Interviewer: A histidine on the target lies against the binder's first and third helices. What are the two proteins?

Designer: The target is an antibiotic biosynthesis monooxygenase from Chloroflexota, and its partner is a 75-residue minibinder. Every structure, and every verdict on binding, is computed rather than measured.

Interviewer: The target sequence is: MFVAMNHFSVNPERGNEFEEIWEGRESYLKDLEGFVQFSLLKGDEPGDYISHTIWQSRQDFLNWAQSDHFKRAHQQAGPPEGVVEGHPHAKFYDAVIVEQGASAPVS

The starting binder is: DSPEEERLVRRLPAEADELLEAEIQQMDDESEDVMDRFVEALFRIVRNVAAKAAKSPEEARRLAYKTLIIFLLAL

Structure prediction before any mutation:
């Protein structure tokens, strides 16, 4: 299991605008091989967000980054100017320990 | 932001995608540093395509930043 995280610093007063970008986007992930889950995480501090994506393998992520689906995702509009601040960070993790719960995620 | 800059921001991701795809195909996904190489390649390619399109260093930085955000939103 492979996890991709992109950290965004968002203007503390414009978090709703940032969230609306994600709610309005066409999702190209749901049909991809090896895609497990996407979540937009909102931290306790205003403007702290992480896009959190789970893949079955690192290769599945790299296949996504080479895919037509990924290219089409870039054709959607970016955030309004001034919503994202500073330089976002990408970090990647192998899930070396995994425990599965019996409960379904709450939507 | 000018209408020309908006047109570039909409076009530059496609140029960057072609270059990124080619670099990913050369990467060894079993290498310990493959993800560091992926991040380096993404940032470098975005910076280079923006610099080629820009009329000034300031415009290059803005175009690279906006293009990078578009990529990261998709990842």
């Amino acid at each position: 299991m492979f996890v991709a995280m992109n950290h965004f610093s968002v203007n503390p007063e414009r978090g709703n605008e940032f969230e609306e970008i994600w709610e309005g986007r066409e999702s190209y992930l749901k049909d991809l091989e090896g895609f497990v889950q996407f979540s937009l995480l909102k931290g306790d501090e205003p403007g702290d967000y992480i896009s959190h994506t789970i893949w079955q393998s690192r290769q599945d992520f790299l296949n996504w980054a080479q895919s037509d689906h990924f290219k089409r995702a870039h054709q959607q509009a970016g955030p309004p100017e001034g919503v994202v601040e500073g330089h976002p960070h990408a970090k990647f993790y192998d899930a070396v320990i995994v425990e599965q719960g019996a409960s379904a995620p709450v939507s | 932001d000018s209408p020309e800059e908006e047109r570039l921001v909409r076009r530059l991701p496609a140029e960057a995608d072609e270059l990124l795809e080619a670099e990913i195909q050369q990467m060894d996904d079993e290498s310990e540093d493959v993800m560091d190489r992926f991040v380096e390649a993404l940032f470098r390619i975005v910076r280079n395509v923006a610099a080629k399109a820009a009329k000034s260093p300031e415009e290059a930085r803005r175009l690279a930043y906006k293009t990078l955000i578009i990529f990261l939103l998709a990842l």

What does changing the binder's leucine 73 to methionine do?

Designer: It is predicted to improve binding and becomes the reference, the design that subsequent trials build on and are compared with. In helix 3, methionine keeps leucine's contacts with target Phe8, Phe18, Trp22 and Pro79, adding Ile21 and a backbone hydrogen bond to Arg25. Its flexible chain probably fits this hydrophobic pocket better.

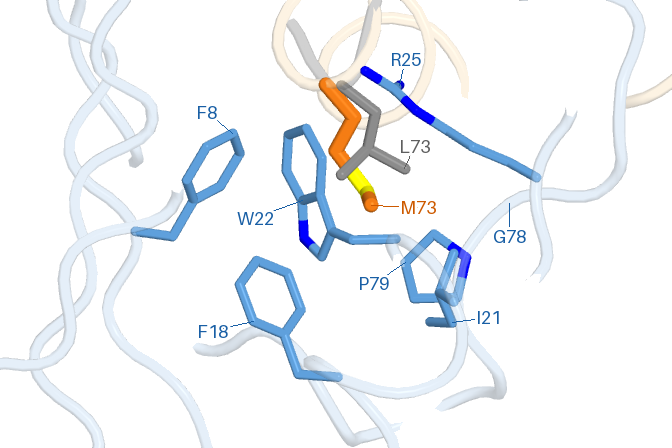
Leucine 73 (gray) to methionine (orange), with target residues including Phe8, Ile21 and Trp22 in blue. In every panel, a dashed line is a polar contact in that particular model; the discussion ignores those that don't recur across predictions.

Interviewer: And its neighbor, leucine 72 to tyrosine?

Designer: That is expected to enhance affinity, and is kept. The ring retains target Asn6, Phe8 and Pro88 and reaches His89 and Ala90. Covering more strand surface seems to outweigh a lost backbone hydrogen bond to Asn6.

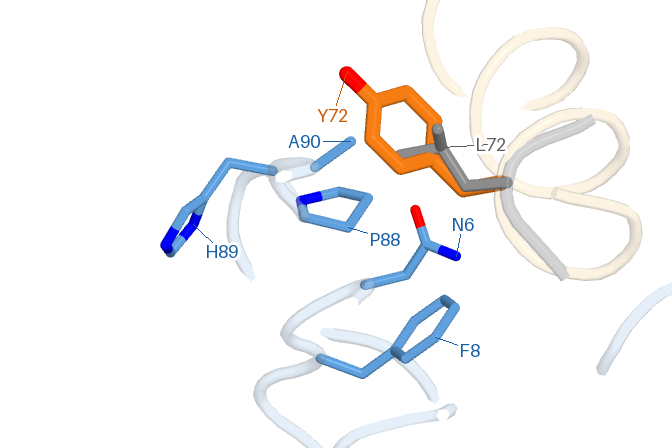
Leucine 72 to tyrosine, beside target Phe8, His89 and Ala90.

Interviewer: What about glutamate 18 to glutamine, isoleucine 24 to leucine and leucine 75 to threonine together?

Designer: They underperform in silico. Position 18 loses its salt bridge to target Lys71, and position 24 loses target Leu62. The terminal threonine trades target Phe61 and Phe70 for a hydrogen bond to Asn6. Reduced hydrophobic burial may be responsible, but no substitution is isolated here.

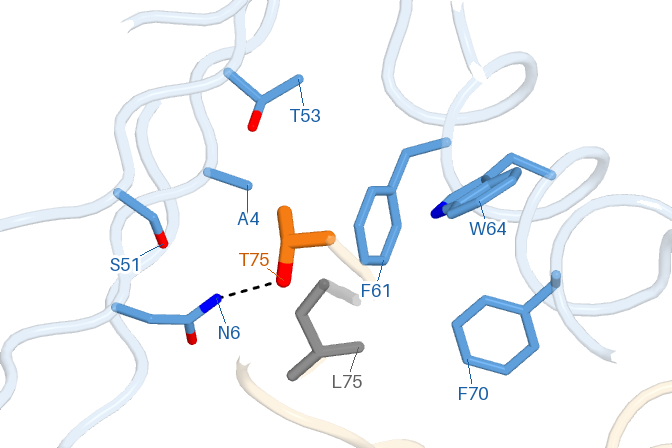
Leucine 75 to threonine, near target Asn6, Phe61 and Phe70.

Interviewer: Alanine 74 to leucine?

Designer: It is predicted to destabilize the complex greatly. Leucine keeps alanine's contacts with target Trp64 and Phe70 and adds the target's Ala73 and His74, the histidine you mention. Binder Met73 loses target Phe18, but the contacts hardly explain so large a penalty.

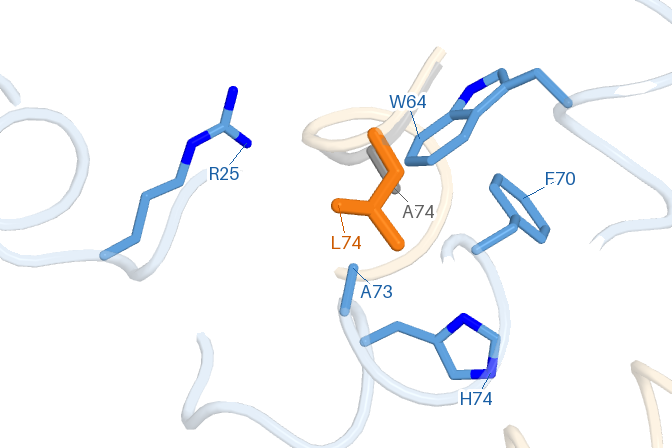
Alanine 74 to leucine, among target Trp64, Phe70 and His74.

Interviewer: How does tyrosine 65 to arginine fare?

Designer: Predicted binding is about the same, so the reference stands. Arginine gives up the ring's contact with target Gly86 and His87 but still hydrogen-bonds to the backbone of Val84 and Gly86, which may be what matters at this loop.

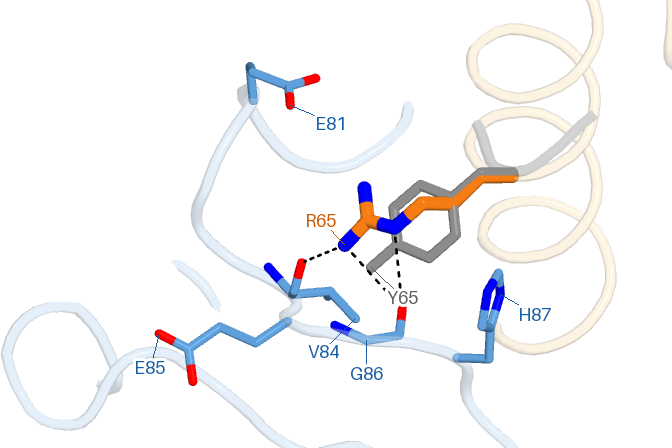
Tyrosine 65 to arginine, by target Val84, Gly86 and His87.

Interviewer: In helix 2, valine 34 to tryptophan?

Designer: That variant is less likely to bind, by the model. Valine only grazes target Arg58 and Leu62. Tryptophan settles against Leu62, while binder Glu21, Ile24 and Asp29 lose packing with target Gln66, Leu62 and Gln59, respectively. The bulky ring may displace its neighbors.

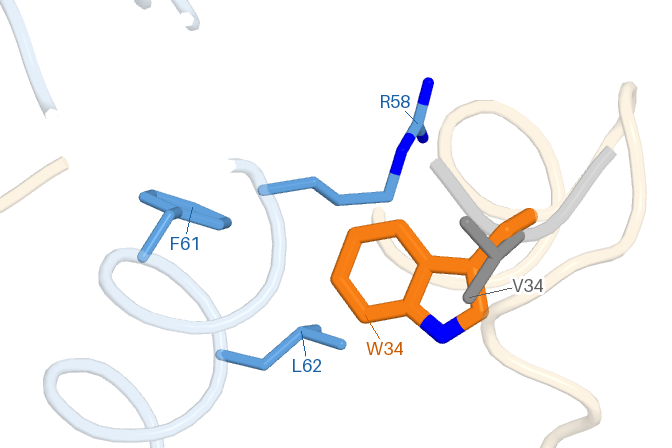
Valine 34 to tryptophan, with target Arg58, Phe61 and Leu62.

Interviewer: And in helix 1, glutamate 18 to tryptophan?

Designer: Expected affinity holds level, and glutamate stays. The salt bridge to target Lys71 disappears with no lasting contact in its place, suggesting that it is dispensable.

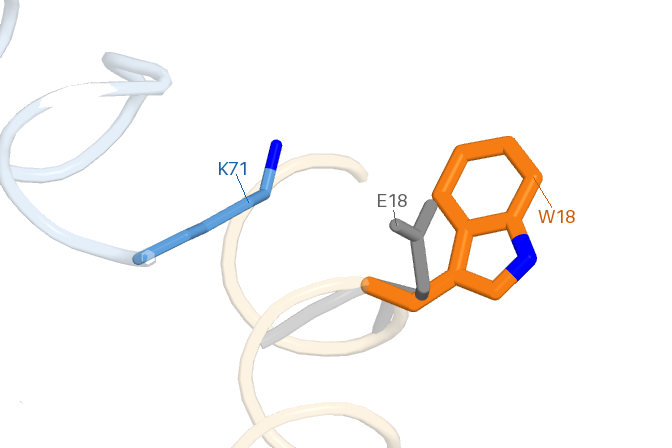
Glutamate 18 to tryptophan, with target Lys71.

Interviewer: Aspartate 17 to glutamate?

Designer: This is predicted to impair binding severely. The side chain still touches target Lys71 and gains Phe70, but loses its hydrogen bond to target His74. With the charge unchanged, the extra carbon probably carries the carboxylate out of position.

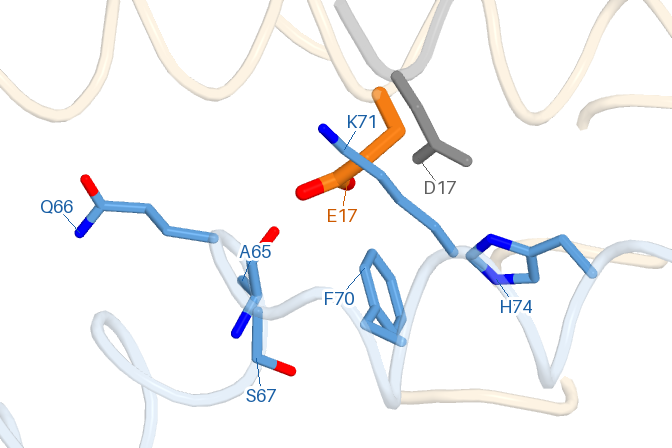
Aspartate 17 to glutamate, near target Phe70, Lys71 and His74.

Interviewer: What of leucine 20 to tyrosine, aspartate 29 to glutamine and tyrosine 72 to phenylalanine?

Designer: Together they are expected to reduce affinity. Tyr20 rests against target Ala65 and Phe70, where leucine merely brushes the latter. Gln29 hydrogen-bonds to target Gln59 and reaches Leu62, and Phe72 keeps tyrosine's partners. However, binder Ile24 loses target Leu62 and Ala65. Crowding is plausible, though the blame cannot be apportioned.

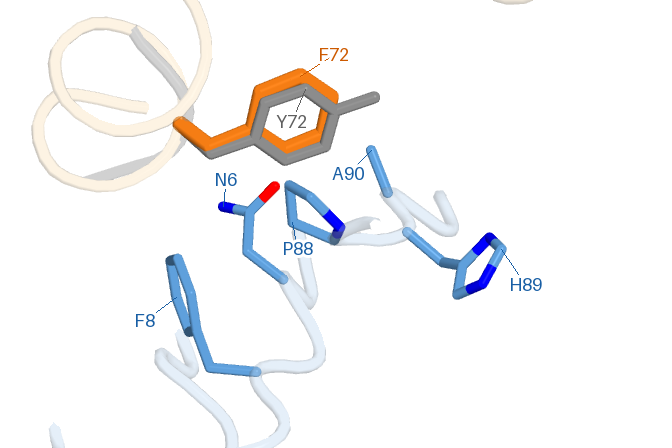
Tyrosine 72 to phenylalanine, beside target Phe8, Pro88 and His89.

Interviewer: Glutamate 21 to histidine?

Designer: It underperforms the reference in silico. Histidine stays against target Gln66 and drops the salt bridge to Lys71, although that need not be the cause.

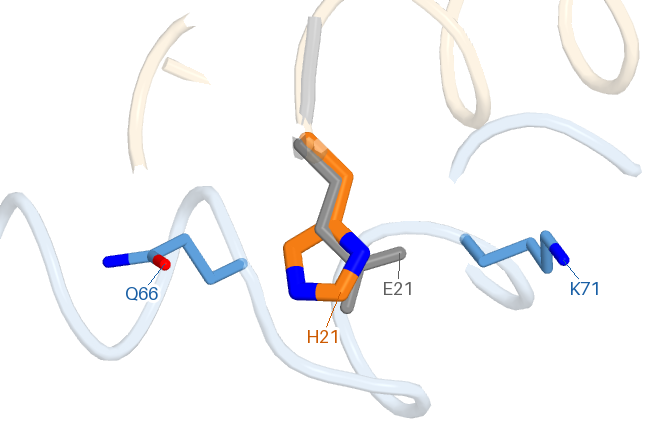
Glutamate 21 to histidine, with target Gln66 and Lys71.

Interviewer: In the loop after helix 1, aspartate 29 to alanine?

Designer: This substitution is predicted to stabilize the complex and is carried forward. Both residues touch target Gln59, so the contacts offer no explanation. Alanine may avoid the cost of partly burying a charge.

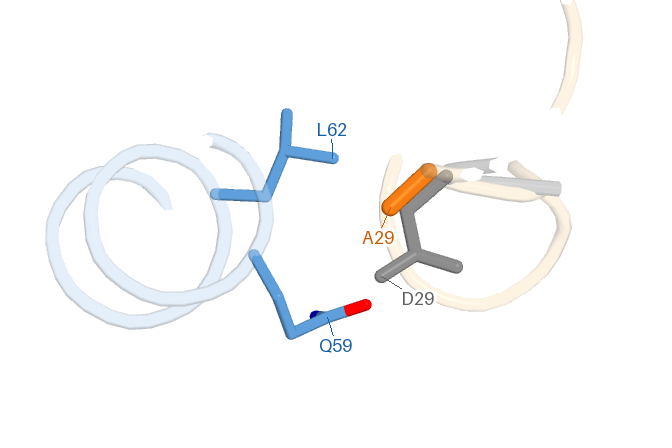
Aspartate 29 to alanine, near target Gln59 and Leu62.

Interviewer: Phenylalanine 38 to tyrosine?

Designer: The model makes that design less likely to bind. Either ring reaches from helix 2 to target Phe61 and Ala65, so perhaps the added hydroxyl is unwelcome on this nonpolar patch.

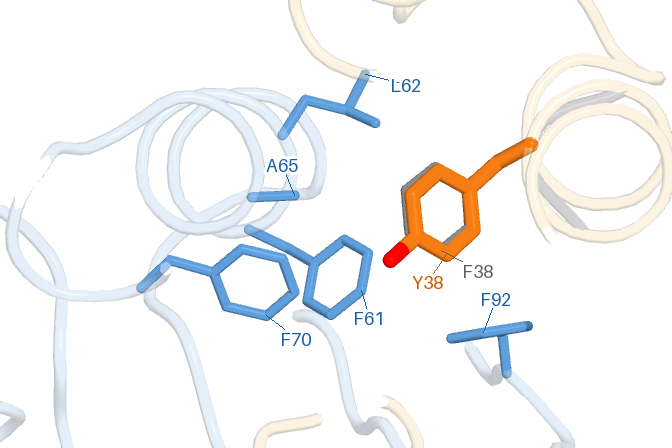
Phenylalanine 38 to tyrosine, by target Phe61 and Ala65.

Interviewer: How about aspartate 1 to serine, tyrosine 65 to arginine and alanine 74 to histidine?

Designer: The combination outperforms in silico and becomes the reference. Ser1 skims target Glu81, where aspartate has no stable contact, and Arg65 retains the hydrogen bonds to the target backbone. Binder His74 keeps alanine's contacts, meets target Arg25, Ala73 and His74, and hydrogen-bonds to Arg25 and the Ala73 backbone. Leucine's side chain cannot make those bonds, which could explain the contrast, but this trial does not isolate histidine.

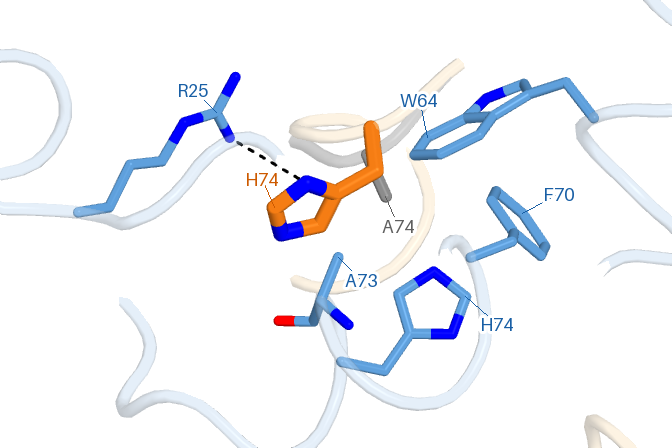
Alanine 74 to histidine, among target Arg25, Trp64 and Ala73.

Interviewer: Glutamate 21 to lysine?

Designer: Computed binding is essentially unchanged, and glutamate remains. Like histidine here, lysine keeps target Gln66 and loses the Lys71 salt bridge, so that loss alone seems not to explain histidine's result.

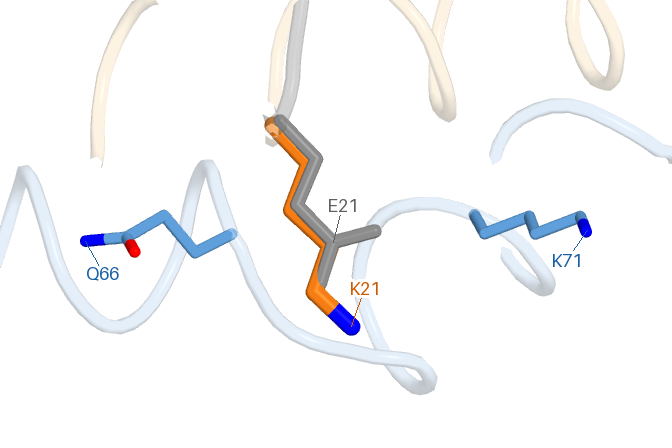
Glutamate 21 to lysine, with target Gln66 and Lys71.

Interviewer: Isoleucine 70 to serine?

Designer: Affinity is expected to fall. Isoleucine leans from helix 3 onto target His74, whereas the small, polar serine scarcely reaches it, probably leaving the ring less covered.

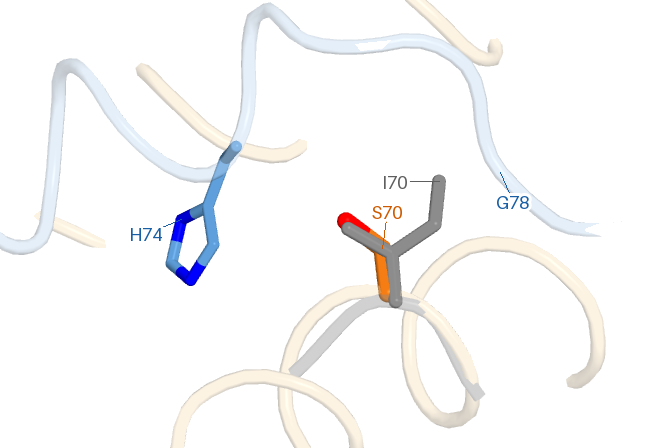
Isoleucine 70 to serine, near target His74 and Gly78.

Interviewer: Isoleucine 24 to valine?

Designer: It matches the reference in silico and is not adopted. Valine loses target Ala65 but holds Leu62 and Gln66, which apparently suffices.

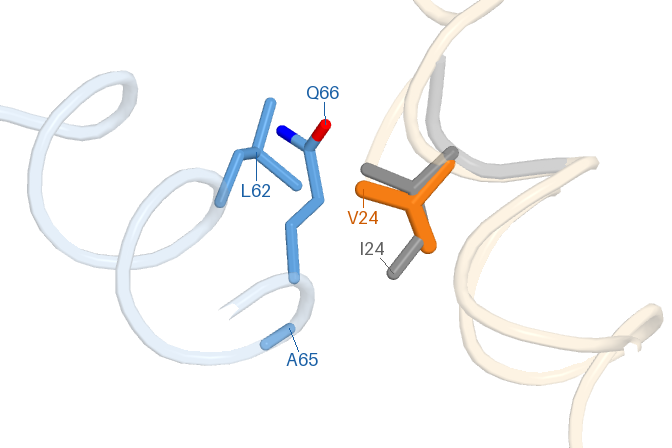
Isoleucine 24 to valine, beside target Leu62, Ala65 and Gln66.

Interviewer: And glutamate 18 to lysine, glutamate 21 to aspartate and tyrosine 72 to arginine?

Designer: That set is predicted to impair binding. Lys18 loses the salt bridge to target Lys71, while Asp21 keeps its own and adds hydrogen bonds to target Gln66. Arg72 gains hydrogen bonds with target Asn6 and Pro88 but leaves His89 and Ala90. Losing the ring may matter, though the effects cannot be separated.

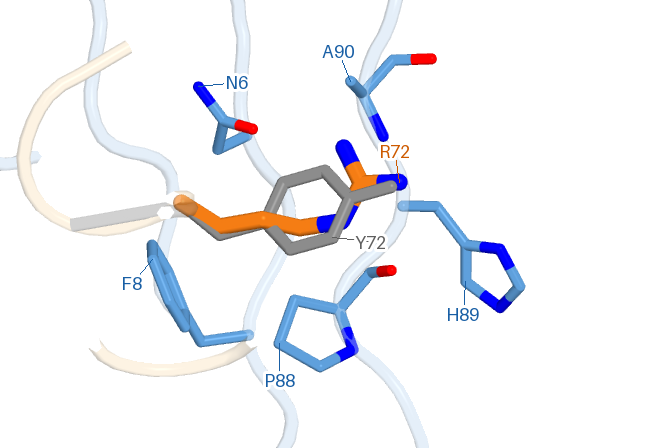
Tyrosine 72 to arginine, with target Asn6, Phe8 and Pro88.

Interviewer: Which design is best overall?

Designer: The one carrying Ser1, Ala29, Arg65, Tyr72, Met73 and His74. It is predicted to bind far better than the start, with a confidently modelled interface. Its sequence is: SSPEEERLVRRLPAEADELLEAEIQQMDAESEDVMDRFVEALFRIVRNVAAKAAKSPEEARRLARKTLIIFYMHL

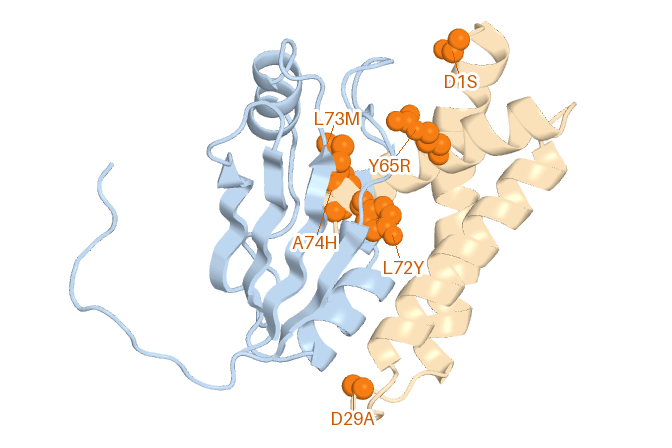
The final complex, with the target pale blue, the binder pale orange and the side chains that differ from the start as orange spheres.

Interviewer: So what does this target want from a binder?

Designer: The predictions favor a closely fitted end to helix 3: aromatic Tyr72 across target Phe8, His89 and Ala90, and flexible, nonpolar Met73 beside target Trp22. Histidine at binder position 74, within its combination, offers hydrogen bonds to target Arg25 and Ala73. Around the target's own His74, they favor short, hydrogen-bonding Asp17 and hydrophobic Ile70. Binder Met35, Phe38 and Leu75 cover the patch around target Phe61, and small, uncharged alanine suits position 29.

There is latitude at binder position 18, for tyrosine or arginine at 65, and for isoleucine or valine at 24. The predictions disfavor a longer acid at 17, histidine at 21, tryptophan's bulk at 34, a hydroxyl at 38, serine at 70 and leucine at 74. Touching more of the target does not by itself raise predicted affinity.